# Side-chain changes in an antibody Fv designed against an Arthrobacter DUF6318 protein

The target was a DUF6318 domain-containing protein from Arthrobacter, possibly a single domain of it: MQSKEGLEAFARYWYDLINYGFETGDVDPIKAISGPECVVCDNFYRMVASGYKDEDWISGGALVVQGVSSEYVLTPEGRYQVLIQNAQEASEYYGPGVFYGTREGYPEPGVQIIEARYRADGWYAERVDTISG

The starting Fv, numbered sequentially along each chain, was: VH: EVQLVESGGGLVQPGGSLRLSCAASGFTISDYKIHWVRQAPGKGLEWVGLIGLMFGVTIYDPKFQDRATISADNSKNTAYLQMNSLRAEDTAVYYCARQEDFSLLYWGQGTLVTVSS VL: DIQMTQSPSSLSASVGDRVTITCRASRDIGKYLNWYQQKPGKAPKVLIYYASNLAEGVPSRFSGSGSGTDYTLTISSLQPEDFATYYCLQTLGDSWTFGQGTKVEIK

Co-folded model of the target and the binder:
């Protein structure tokens, strides 16, 4: 939906797809709605690819969205901005017959920004970045 | 082309230490598990341990755990094996290998460590 | 700790012979087992992974079988380039273990 409410719903959905990637190892859904200027995406793609190699898997690591806010104002680049306050749960890393260890999340919330464009097939996250830790 | 090149072997006195390097090319070392395997002259293969840099994982065979340290430097695309308290039994060719398909598919040429007085 | 017992330690064979090498694990390793070939002065080369999967570029005369604790490498018709030492490697859990090796020599 091409509106403030639609943009904010898209932002929540974007993190749902991140969490799907952590849970399943499948990053194709998040890649389909994210552009090459998504700085946080490259780390995420490499982490999931590494974590799911050779029947390894990741448990936990969920991003918990605590707030979403947009002023719904067009940037000069033709994007709308939405701010997301989120936290991340700890994660565990496993392989066949082995528990490798725990990676701490960030229980104190941080702020990220999505710069999105409405395309013929819906919202698209052209840039995603961390503003404040 | 995936390549691994070990270096840093040579002659060491008993009780000494050594640091071996495993320089990687054709891939980013932090995306894979890198294993160290050794072979004493005329003897079989012996697994030493591994590093998985993306998640900060190191695992050792228990017989080496108190005197071996596996590490990596992402900026040099290189893994390392530090061995301390060397003995004659540690004389071996040391290999590094990249894990693929639950196997050690890509190997370096090996570097010889000789421990003698 | 999983122990691997490989047998025989050596064998003599002629070109064209069928060769069988076995590894026994001290417990069920769920087909997490490789076979490697090593020639003198060279790094090992993987032949078989996950007990029975032929690695890329490996001739079809090599095959792997087994489950649970007992695993077998078979060379259906030995060739001159197959005279080498063979190792199994178990890959279950946090400590990987090679068998002791089997040297295959010309008769």
């Amino acid at each position: 939906m091409q509106s403030k409410e639609g943009l904010e719903a898209f932002a929540r959905y974007w993190y749902d797809l991140i969490n799907y990637g952590f849970e399943t190892g499948d990053v194709d859904p998040i890649k389909a709605i994210s552009g090459p200027e998504c700085v946080v995406c490259d780390n995420f793609y490499r982490m999931v690819a590494s974590g799911y190699k050779d029947e390894d898997w990741i448990s936990g690591g969920a991003l918990v969205v605590q707030g979403v806010s947009s002023e719904y104002v067009l940037t000069p680049e033709g994007r709308y901005q939405v701010l997301i306050q989120n936290a991340q749960e700890a994660s565990e890393y496993y392989g066949p017959g082995v528990f490798y260890g725990t990676r701490e999340g960030y229980p104190e919330p941080g702020v990220q920004i999505i710069e999105a464009r409405y395309r013929a097939d819906g919202w698209y996250a052209e840039r995603v970045d961390t503003i404040s830790g | 082309e995936v390549q691994l090149v070990e270096s840093g072997g040579g002659l060491v006195q008993p009780g000494g230490s050594l640091r071996l390097s495993c320089a990687a090319s054709g891939f980013t070392i932090s995306d894979y598990k890198i294993h160290w395997v050794r072979q004493a002259p005329g003897k079989g293969l012996e697994w030493v341990g591994l590093i998985g840099l993306m998640f900060g994982v190191t695992i050792y065979d228990p017989k080496f755990q108190d005197r071996a340290t596996i590490s990596a430097d992402n900026s040099k695309n290189t893994a390392y094996l530090q061995m301390n308290s060397l003995r004659a039994e540690d004389t071996a060719v040391y290999y590094c290998a990249r894990q693929e398909d639950f196997s050690l598919l890509y190997w370096g040429q090996g570097t010889l460590v000789t421990v003698s007085s | 700790d999983i122990q691997m017992t490989q047998s025989p330690s050596s064998l003599s064979a002629s070109v064209g012979d069928r060769v069988t090498i076995t590894c026994r694990a001290s417990r069920d390793i769920g087909k997490y087992l490789n076979w490697y070939q090593q020639k003198p002065g060279k790094a090992p080369k993987v032949l078989i992974y996950y007990a029975s999967n032929l690695a890329e570029g490996v001739p079809s005369r090599f095959s792997g079988s087994g489950s649970g604790t007992d695993y077998t490498l078979t060379i259906s018709s030995l060739q001159p380039e197959d005279f080498a030492t063979y190792y199994c490697l178990q890959t279950l859990g946090d400590s990987w273990t090679f068998g002791q090796g089997t040297k295959v020599e010309i008769k």

All structures and outcomes described here were computed predictions, not measurements.

## Round 1: heavy-chain p.Lys33Phe and light-chain p.Tyr32Val/p.Leu92His/p.Asp94Gln

Were the binder to take on these four changes, the predicted result would be a large loss of binding. The variant could not be placed reliably on the target. Heavy-chain Lys33, in CDR-H1, had formed a salt bridge with target Asp56, hydrogen-bonded to Tyr93 and lain against Tyr100. Light-chain Tyr32 had hydrogen-bonded to target Glu55 and touched Pro96, while light-chain Leu92 and Asp94 had met target Pro96 and Val98, respectively. Phenylalanine and valine lack the polar groups they replaced, a plausible cost, although no single change could be blamed.

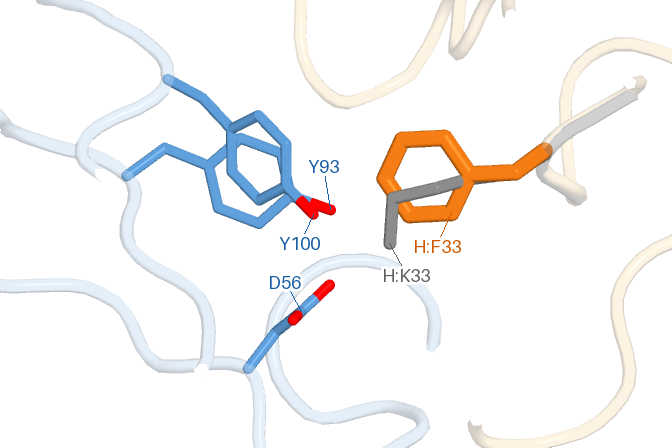
Heavy-chain p.Lys33Phe, laid onto the earlier design's pose near target Asp56, Tyr93 and Tyr100, with the old side chain gray, the new one orange and target residues blue. Only one of the repeated predictions is pictured each time, with dashes for its possible hydrogen bonds; only those that persist from model to model count as bonds in the text.

## Round 2: heavy-chain p.Ser30His

What p.Ser30His did, in the model, was boost binding. Heavy-chain Ser30 had hydrogen-bonded to target Arg46, whereas the histidine made no lasting contact. Elsewhere, heavy-chain Glu100 gained a salt bridge with target Lys53. The benefit may therefore have been indirect, since the histidine's own contacts did not explain it. This variant became the working design.

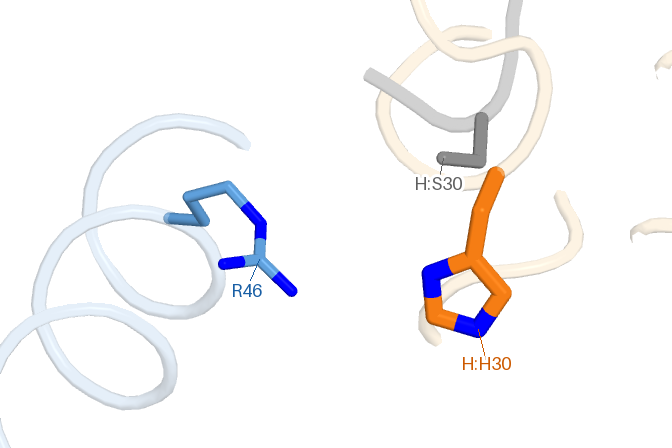
Heavy-chain p.Ser30His beside target Arg46.

## Round 3: heavy-chain p.Ile59Arg/p.Phe102Trp and light-chain p.Leu92Glu

This variant was predicted to engage the target far less strongly than the working design did, and no dependable bound structure emerged. Heavy-chain Ile59 had rested on target Tyr100, and light-chain Leu92 on target Pro96. Heavy-chain Phe102, in CDR-H3, had lain against target Asp54 and Glu55, with a backbone hydrogen bond to Asp54. Charging two nonpolar contacts, or enlarging the ring, could have been responsible. The changes were dropped.

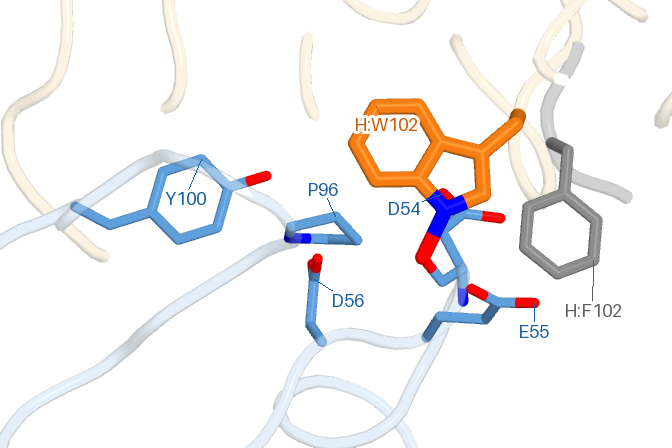
Heavy-chain p.Phe102Trp with target Asp54, Glu55, Asp56, Pro96 and Tyr100.

## Round 4: heavy-chain p.Phe55Tyr/p.Asp101Ser and light-chain p.Tyr50Thr

These changes, when placed in the working design, shifted predicted binding very unfavorably and were not kept. Heavy-chain Phe55, in CDR-H2, had nestled among target Met47, Ser50, Gly51, Ile58 and Tyr93. Tyrosine instead hydrogen-bonded to target Asp56 and the Ser50 backbone and lay against Tyr93 and Tyr100, leaving Met47, Gly51 and Ile58. Its hydroxyl may have been ill suited to that largely nonpolar site.

Heavy-chain Ser101 gained a backbone hydrogen bond to target Asp54, and light-chain Thr50 lost the tyrosine's faint touch on target Glu55. Among other rearrangements, heavy-chain Gln99 and Glu100 lost their bonds to target Asp54 and Lys53, respectively.

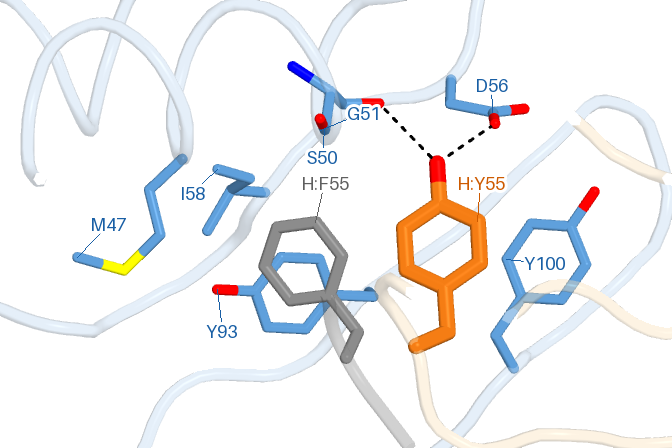
Heavy-chain p.Phe55Tyr among target Met47, Ser50, Gly51, Asp56, Ile58, Tyr93 and Tyr100.

## Round 5: heavy-chain p.Met54Tyr

Computed binding strength for the p.Met54Tyr variant was far lower than for the working design. Like methionine, the tyrosine lay along target helix residues Arg46, Met47 and Ser50 and bonded through its backbone to Arg103. It even added a hydrogen bond to the target Met47 backbone.

The losses lay elsewhere, in the contacts of heavy-chain Glu100 with target Lys53, heavy-chain Phe102 with target Asp54, and light-chain Tyr32 with target Glu55, although other contacts formed nearby. The rigid ring may have seated the binder differently than flexible methionine did. Methionine was retained.

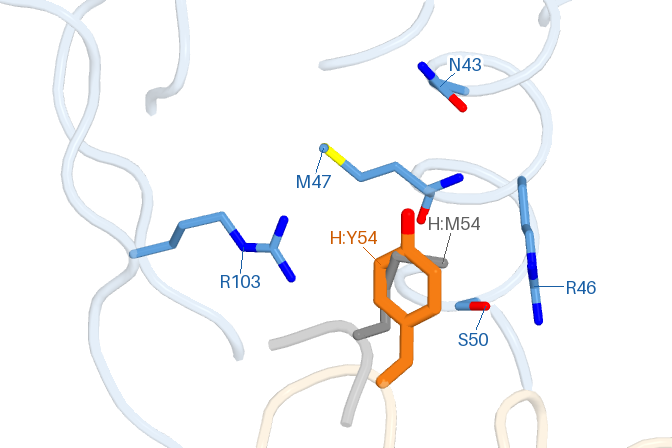
Heavy-chain p.Met54Tyr with target Asn43, Arg46, Met47, Ser50 and Arg103.

## Round 6: light-chain p.Tyr32Gln

The p.Tyr32Gln change was likely a setback for predicted binding. Glutamine preserved this CDR-L1 position's hydrogen bond to target Glu55 and its contact with Pro96, but no longer lay against Glu55. Heavy-chain Lys33 gained a hydrogen bond to target Tyr100. The result suggested that the broad aromatic ring offered something a hydrogen bond alone could not, and tyrosine stayed.

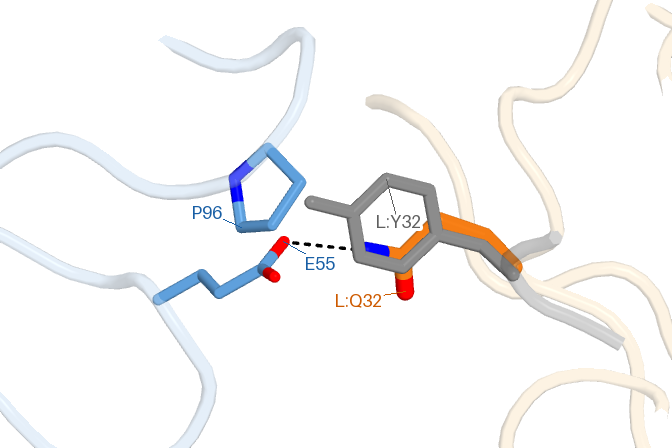
Light-chain p.Tyr32Gln beside target Glu55 and Pro96.

## Round 7: heavy-chain p.His30Leu/p.Gly52Glu and light-chain p.Leu92Tyr

Were the binder to adopt these three changes, the expected result would be an improvement in binding. Light-chain Tyr92, in CDR-L3, extended the leucine's contact with target Pro96 to Gly97, a flat stretch of loop suited to an aromatic face. Heavy-chain Leu30 grazed target Arg46 and Ser50, and heavy-chain Glu52 reached target Tyr93, where their predecessors had made no stable contact.

Heavy-chain Asp31 gained a backbone hydrogen bond to target Lys53, while the heavy-chain Glu100 salt bridge disappeared. Broader surface contact plausibly helped, but the credit could not be divided. All three changes entered the working design.

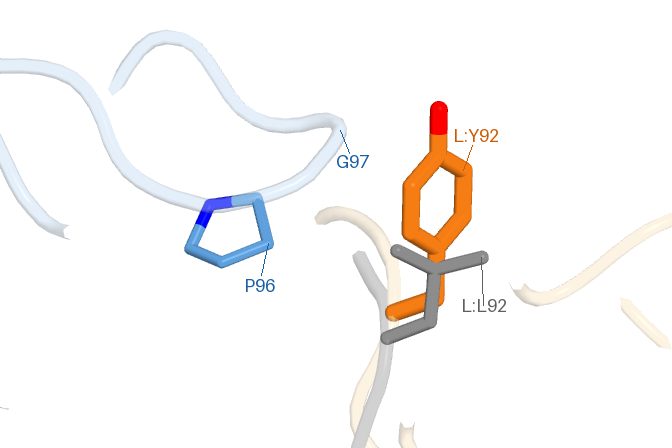
Light-chain p.Leu92Tyr beside target Pro96 and Gly97.

## Round 8: heavy-chain p.Phe102Lys

What p.Phe102Lys did, essentially, was leave predicted binding as it was. Lysine kept the backbone hydrogen bond and side-chain contact with target Asp54, and touched Pro96 instead of Glu55. It formed no salt bridge, despite these acidic surroundings. Heavy-chain Asp101 gained a backbone hydrogen bond to target Asp54, and light-chain Tyr32 stopped leaning on target Glu55. The ring at heavy-chain position 102 thus appeared replaceable, but the working design was unchanged.

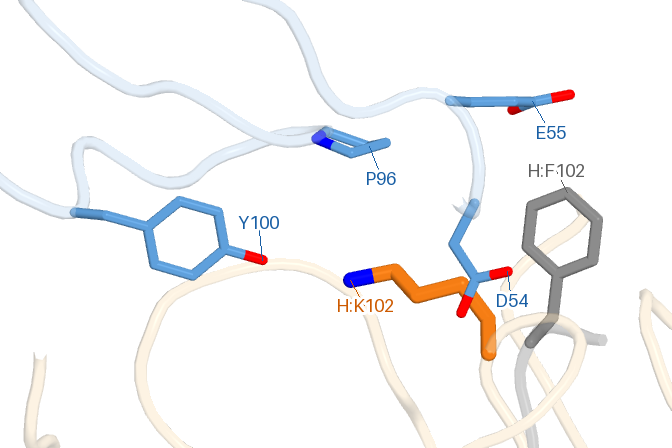
Heavy-chain p.Phe102Lys with target Asp54, Glu55, Pro96 and Tyr100.

## Round 9: heavy-chain p.Phe102Lys and light-chain p.Lys31Ile/p.Tyr32Phe

This variant was modelled as engaging the target about as strongly as the working design did. Here heavy-chain Lys102 added a salt bridge with target Asp56 and a hydrogen bond to Tyr100. Light-chain Phe32 gave up the hydrogen bond to target Glu55 but still covered Glu55 and Pro96, and neither residue at light-chain position 31 held a contact.

Together with round 6, this suggested that the ring of light-chain Tyr32 mattered more than its hydroxyl, although the lysine's new bonds could have masked a loss. The variant was not adopted.

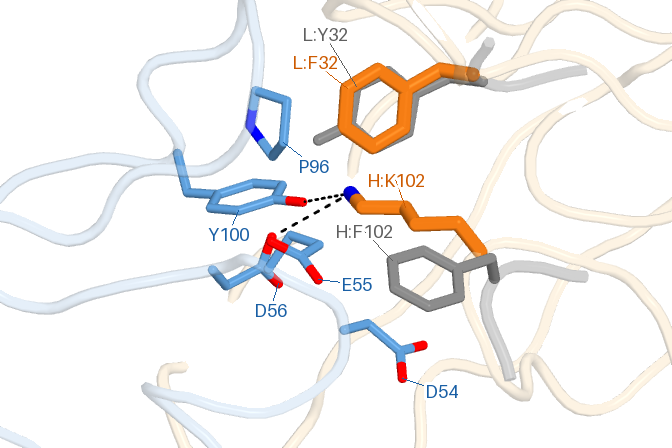
Heavy-chain p.Phe102Lys and light-chain p.Tyr32Phe with target Asp54, Glu55, Asp56, Pro96 and Tyr100.

## Round 10: heavy-chain p.Lys33Ser/p.Val57Leu/p.Asp101Thr and light-chain p.Tyr92Phe

These changes, once introduced into the working design, shifted computed binding sharply for the worse, leaving the bound arrangement uncertain. Heavy-chain Val57 had touched target Tyr93 and Tyr100, heavy-chain Asp101 had sat near the like-charged target Asp54, and light-chain Tyr92 had covered target Pro96 and Gly97. Serine at heavy-chain position 33 could not replace lysine's salt bridge with target Asp56. As in round 1, losing that lysine was a plausible but unisolated cause. None of the changes was kept.

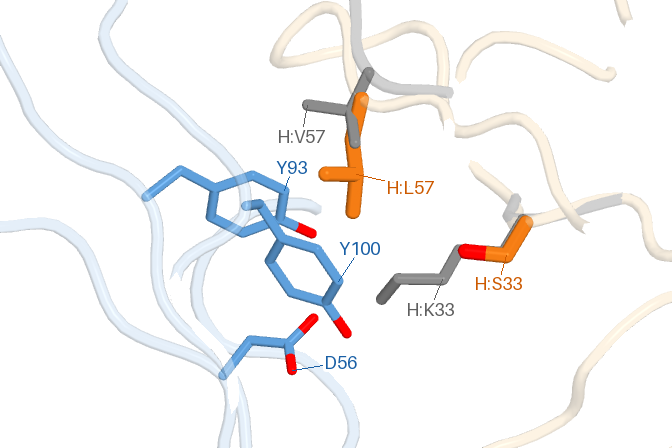
Heavy-chain p.Val57Leu/p.Lys33Ser, laid onto the earlier design's pose near target Asp56, Tyr93 and Tyr100.

## Round 11: heavy-chain p.Met54Tyr/p.Phe55Thr and light-chain p.Tyr92Lys

Predicted binding strength for this variant seemed far lower than for the working design, and no credible complex was obtained. Heavy-chain p.Met54Tyr had already been unfavorable alone. In addition, threonine was probably too small to span target Met47, Ile58 and Tyr93 as heavy-chain Phe55 had, and light-chain Lys92 offered target Pro96 and Gly97 no flat face. The working design stood.

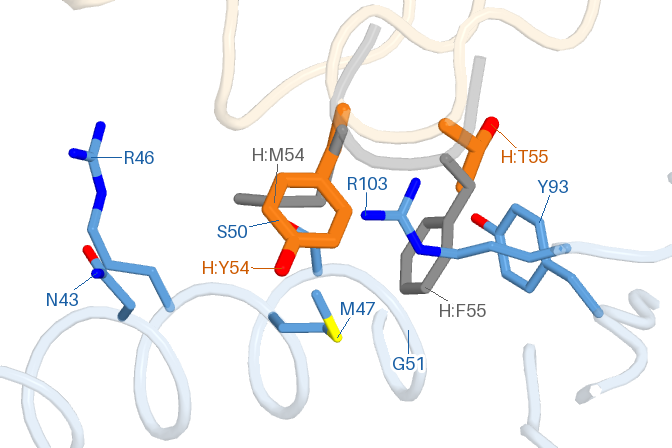
Heavy-chain p.Met54Tyr/p.Phe55Thr, laid onto the earlier design's pose near target Asn43, Arg46, Met47, Ser50, Gly51, Tyr93 and Arg103.

## Round 12: heavy-chain p.Phe55Ile/p.Ile59Val and light-chain p.Tyr32Asn

This combination was likely a major setback for modelled binding, and it was discarded. Of the phenylalanine's many partners, heavy-chain Ile55 retained only target Tyr93. Heavy-chain Val59 scarcely reached target Tyr100, while light-chain Asn32 lost target Glu55 and only brushed Pro96. The binder shifted, and heavy-chain Lys33, Glu52 and Val57 all lost contact with target Tyr93. Each replacement was smaller than the original, so together they probably left the surfaces poorly fitted.

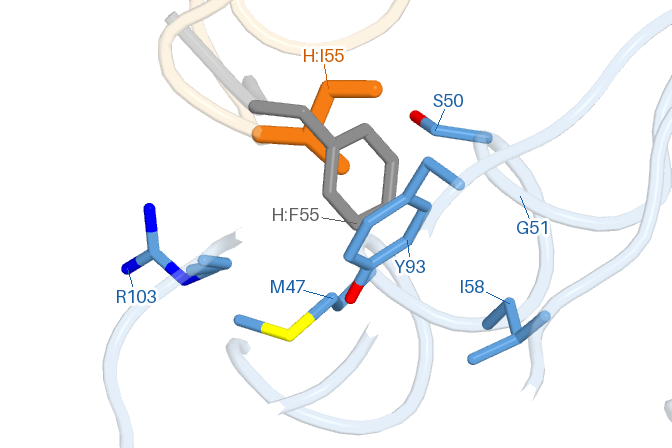
Heavy-chain p.Phe55Ile among target Met47, Ser50, Gly51, Ile58, Tyr93 and Arg103.

## Round 13: heavy-chain p.Thr28Asp/p.Thr58Ile/p.Asp101Asn/p.Phe102Lys

Were the binder to carry these four changes, the predicted result would be stronger binding. Heavy-chain Asp28 formed a salt bridge with target Arg46, which threonine had only grazed. Heavy-chain Asn101 removed a negative charge beside target Asp54 and hydrogen-bonded to it through the backbone. Heavy-chain Lys102 again met target Asp54 and Pro96, and heavy-chain position 58 remained out of contact. Light-chain Lys31 gained a salt bridge with target Glu55.

Since p.Phe102Lys alone had been neutral, the gain presumably required its companions, perhaps through better charge matching. All four were carried forward.

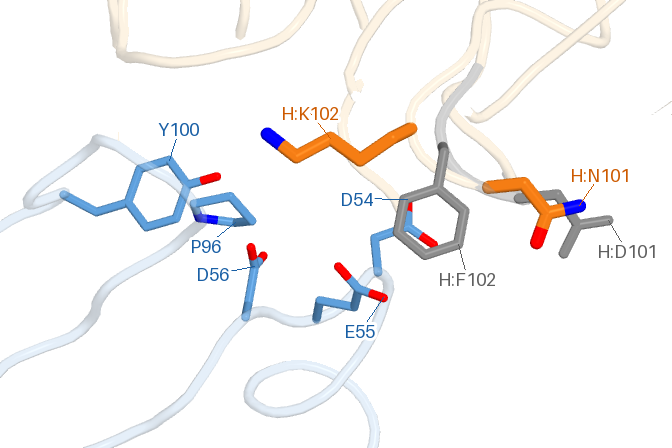
Heavy-chain p.Phe102Lys/p.Asp101Asn with target Asp54, Glu55, Asp56, Pro96 and Tyr100.

## Round 14: heavy-chain p.Asp31Trp/p.Gln99Phe and light-chain p.Gly93Met

What these changes did was greatly reduce predicted binding, with no trustworthy placement on the target. Heavy-chain Asp31 had formed a salt bridge with target Arg46, and heavy-chain Gln99 a hydrogen bond with target Asp54. Light-chain Gly93 had bonded backbone to backbone with target Pro96. Bulky hydrophobic residues probably removed polar pairings and crowded that close approach, though their separate effects were unknown. They were not adopted.

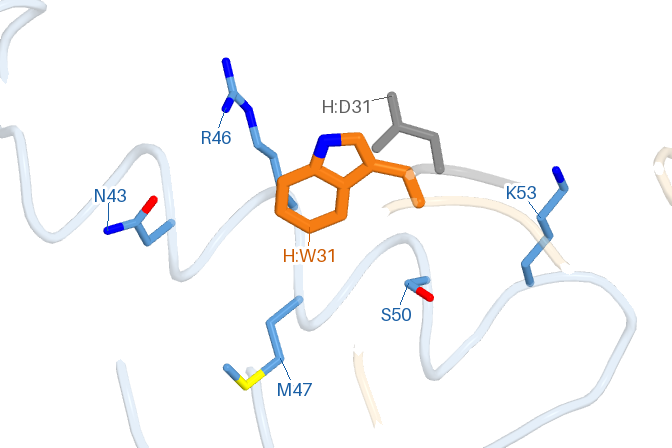
Heavy-chain p.Asp31Trp with target Asn43, Arg46, Met47, Ser50 and Lys53.

## The resulting design

The best design came from round 13. Its interface was modelled with confidence, and its predicted binding was far better than at the start. It carried heavy-chain p.Thr28Asp/p.Ser30Leu/p.Gly52Glu/p.Thr58Ile/p.Asp101Asn/p.Phe102Lys and light-chain p.Leu92Tyr.

Its sequence was: VH: EVQLVESGGGLVQPGGSLRLSCAASGFDILDYKIHWVRQAPGKGLEWVGLIELMFGVIIYDPKFQDRATISADNSKNTAYLQMNSLRAEDTAVYYCARQENKSLLYWGQGTLVTVSS VL: DIQMTQSPSSLSASVGDRVTITCRASRDIGKYLNWYQQKPGKAPKVLIYYASNLAEGVPSRFSGSGSGTDYTLTISSLQPEDFATYYCLQTYGDSWTFGQGTKVEIK

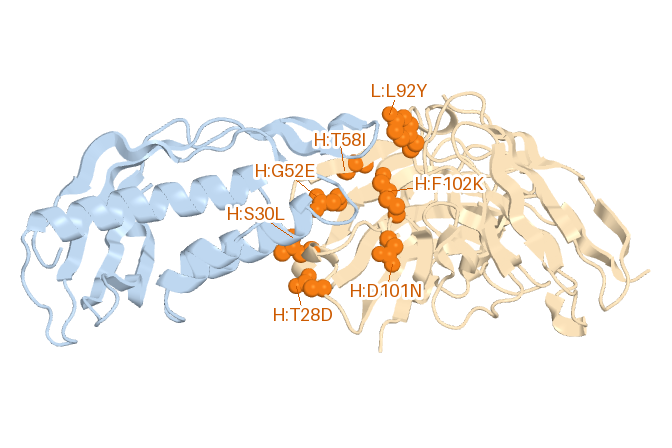
The whole final complex, with the target pale blue, the binder pale orange and side chains that differ from the start as orange spheres.

## What the target asked of a binder

The predictions favored a closely fitted nonpolar center: flexible heavy-chain Met54 along the target helix, heavy-chain Phe55 among target Met47, Ile58 and Tyr93, and heavy-chain Val57 and Ile59 against target Tyr100. On the light chain, they favored aromatic rings at positions 32 and 92 beside target Pro96, with Gly93 allowing backbone contact.

Around this center, they favored complementary charge. Acidic heavy-chain residues 28 and 31 faced target Arg46. The target's acidic Asp54–Glu55–Asp56 loop was met by heavy-chain Lys33 and light-chain Lys31, and by neutral, polar heavy-chain Gln99 and Asn101. Heavy-chain position 102 accepted phenylalanine or lysine.

The clearest changes to avoid, each unfavorable alone in the predictions, were tyrosine at heavy-chain position 54 and glutamine at light-chain position 32. Every variant that replaced heavy-chain Lys33, Phe55 or Ile59 also fared much worse, though always alongside other changes. Extra hydrogen bonds did not by themselves improve predicted binding, and appeared to matter less than preserving the fit.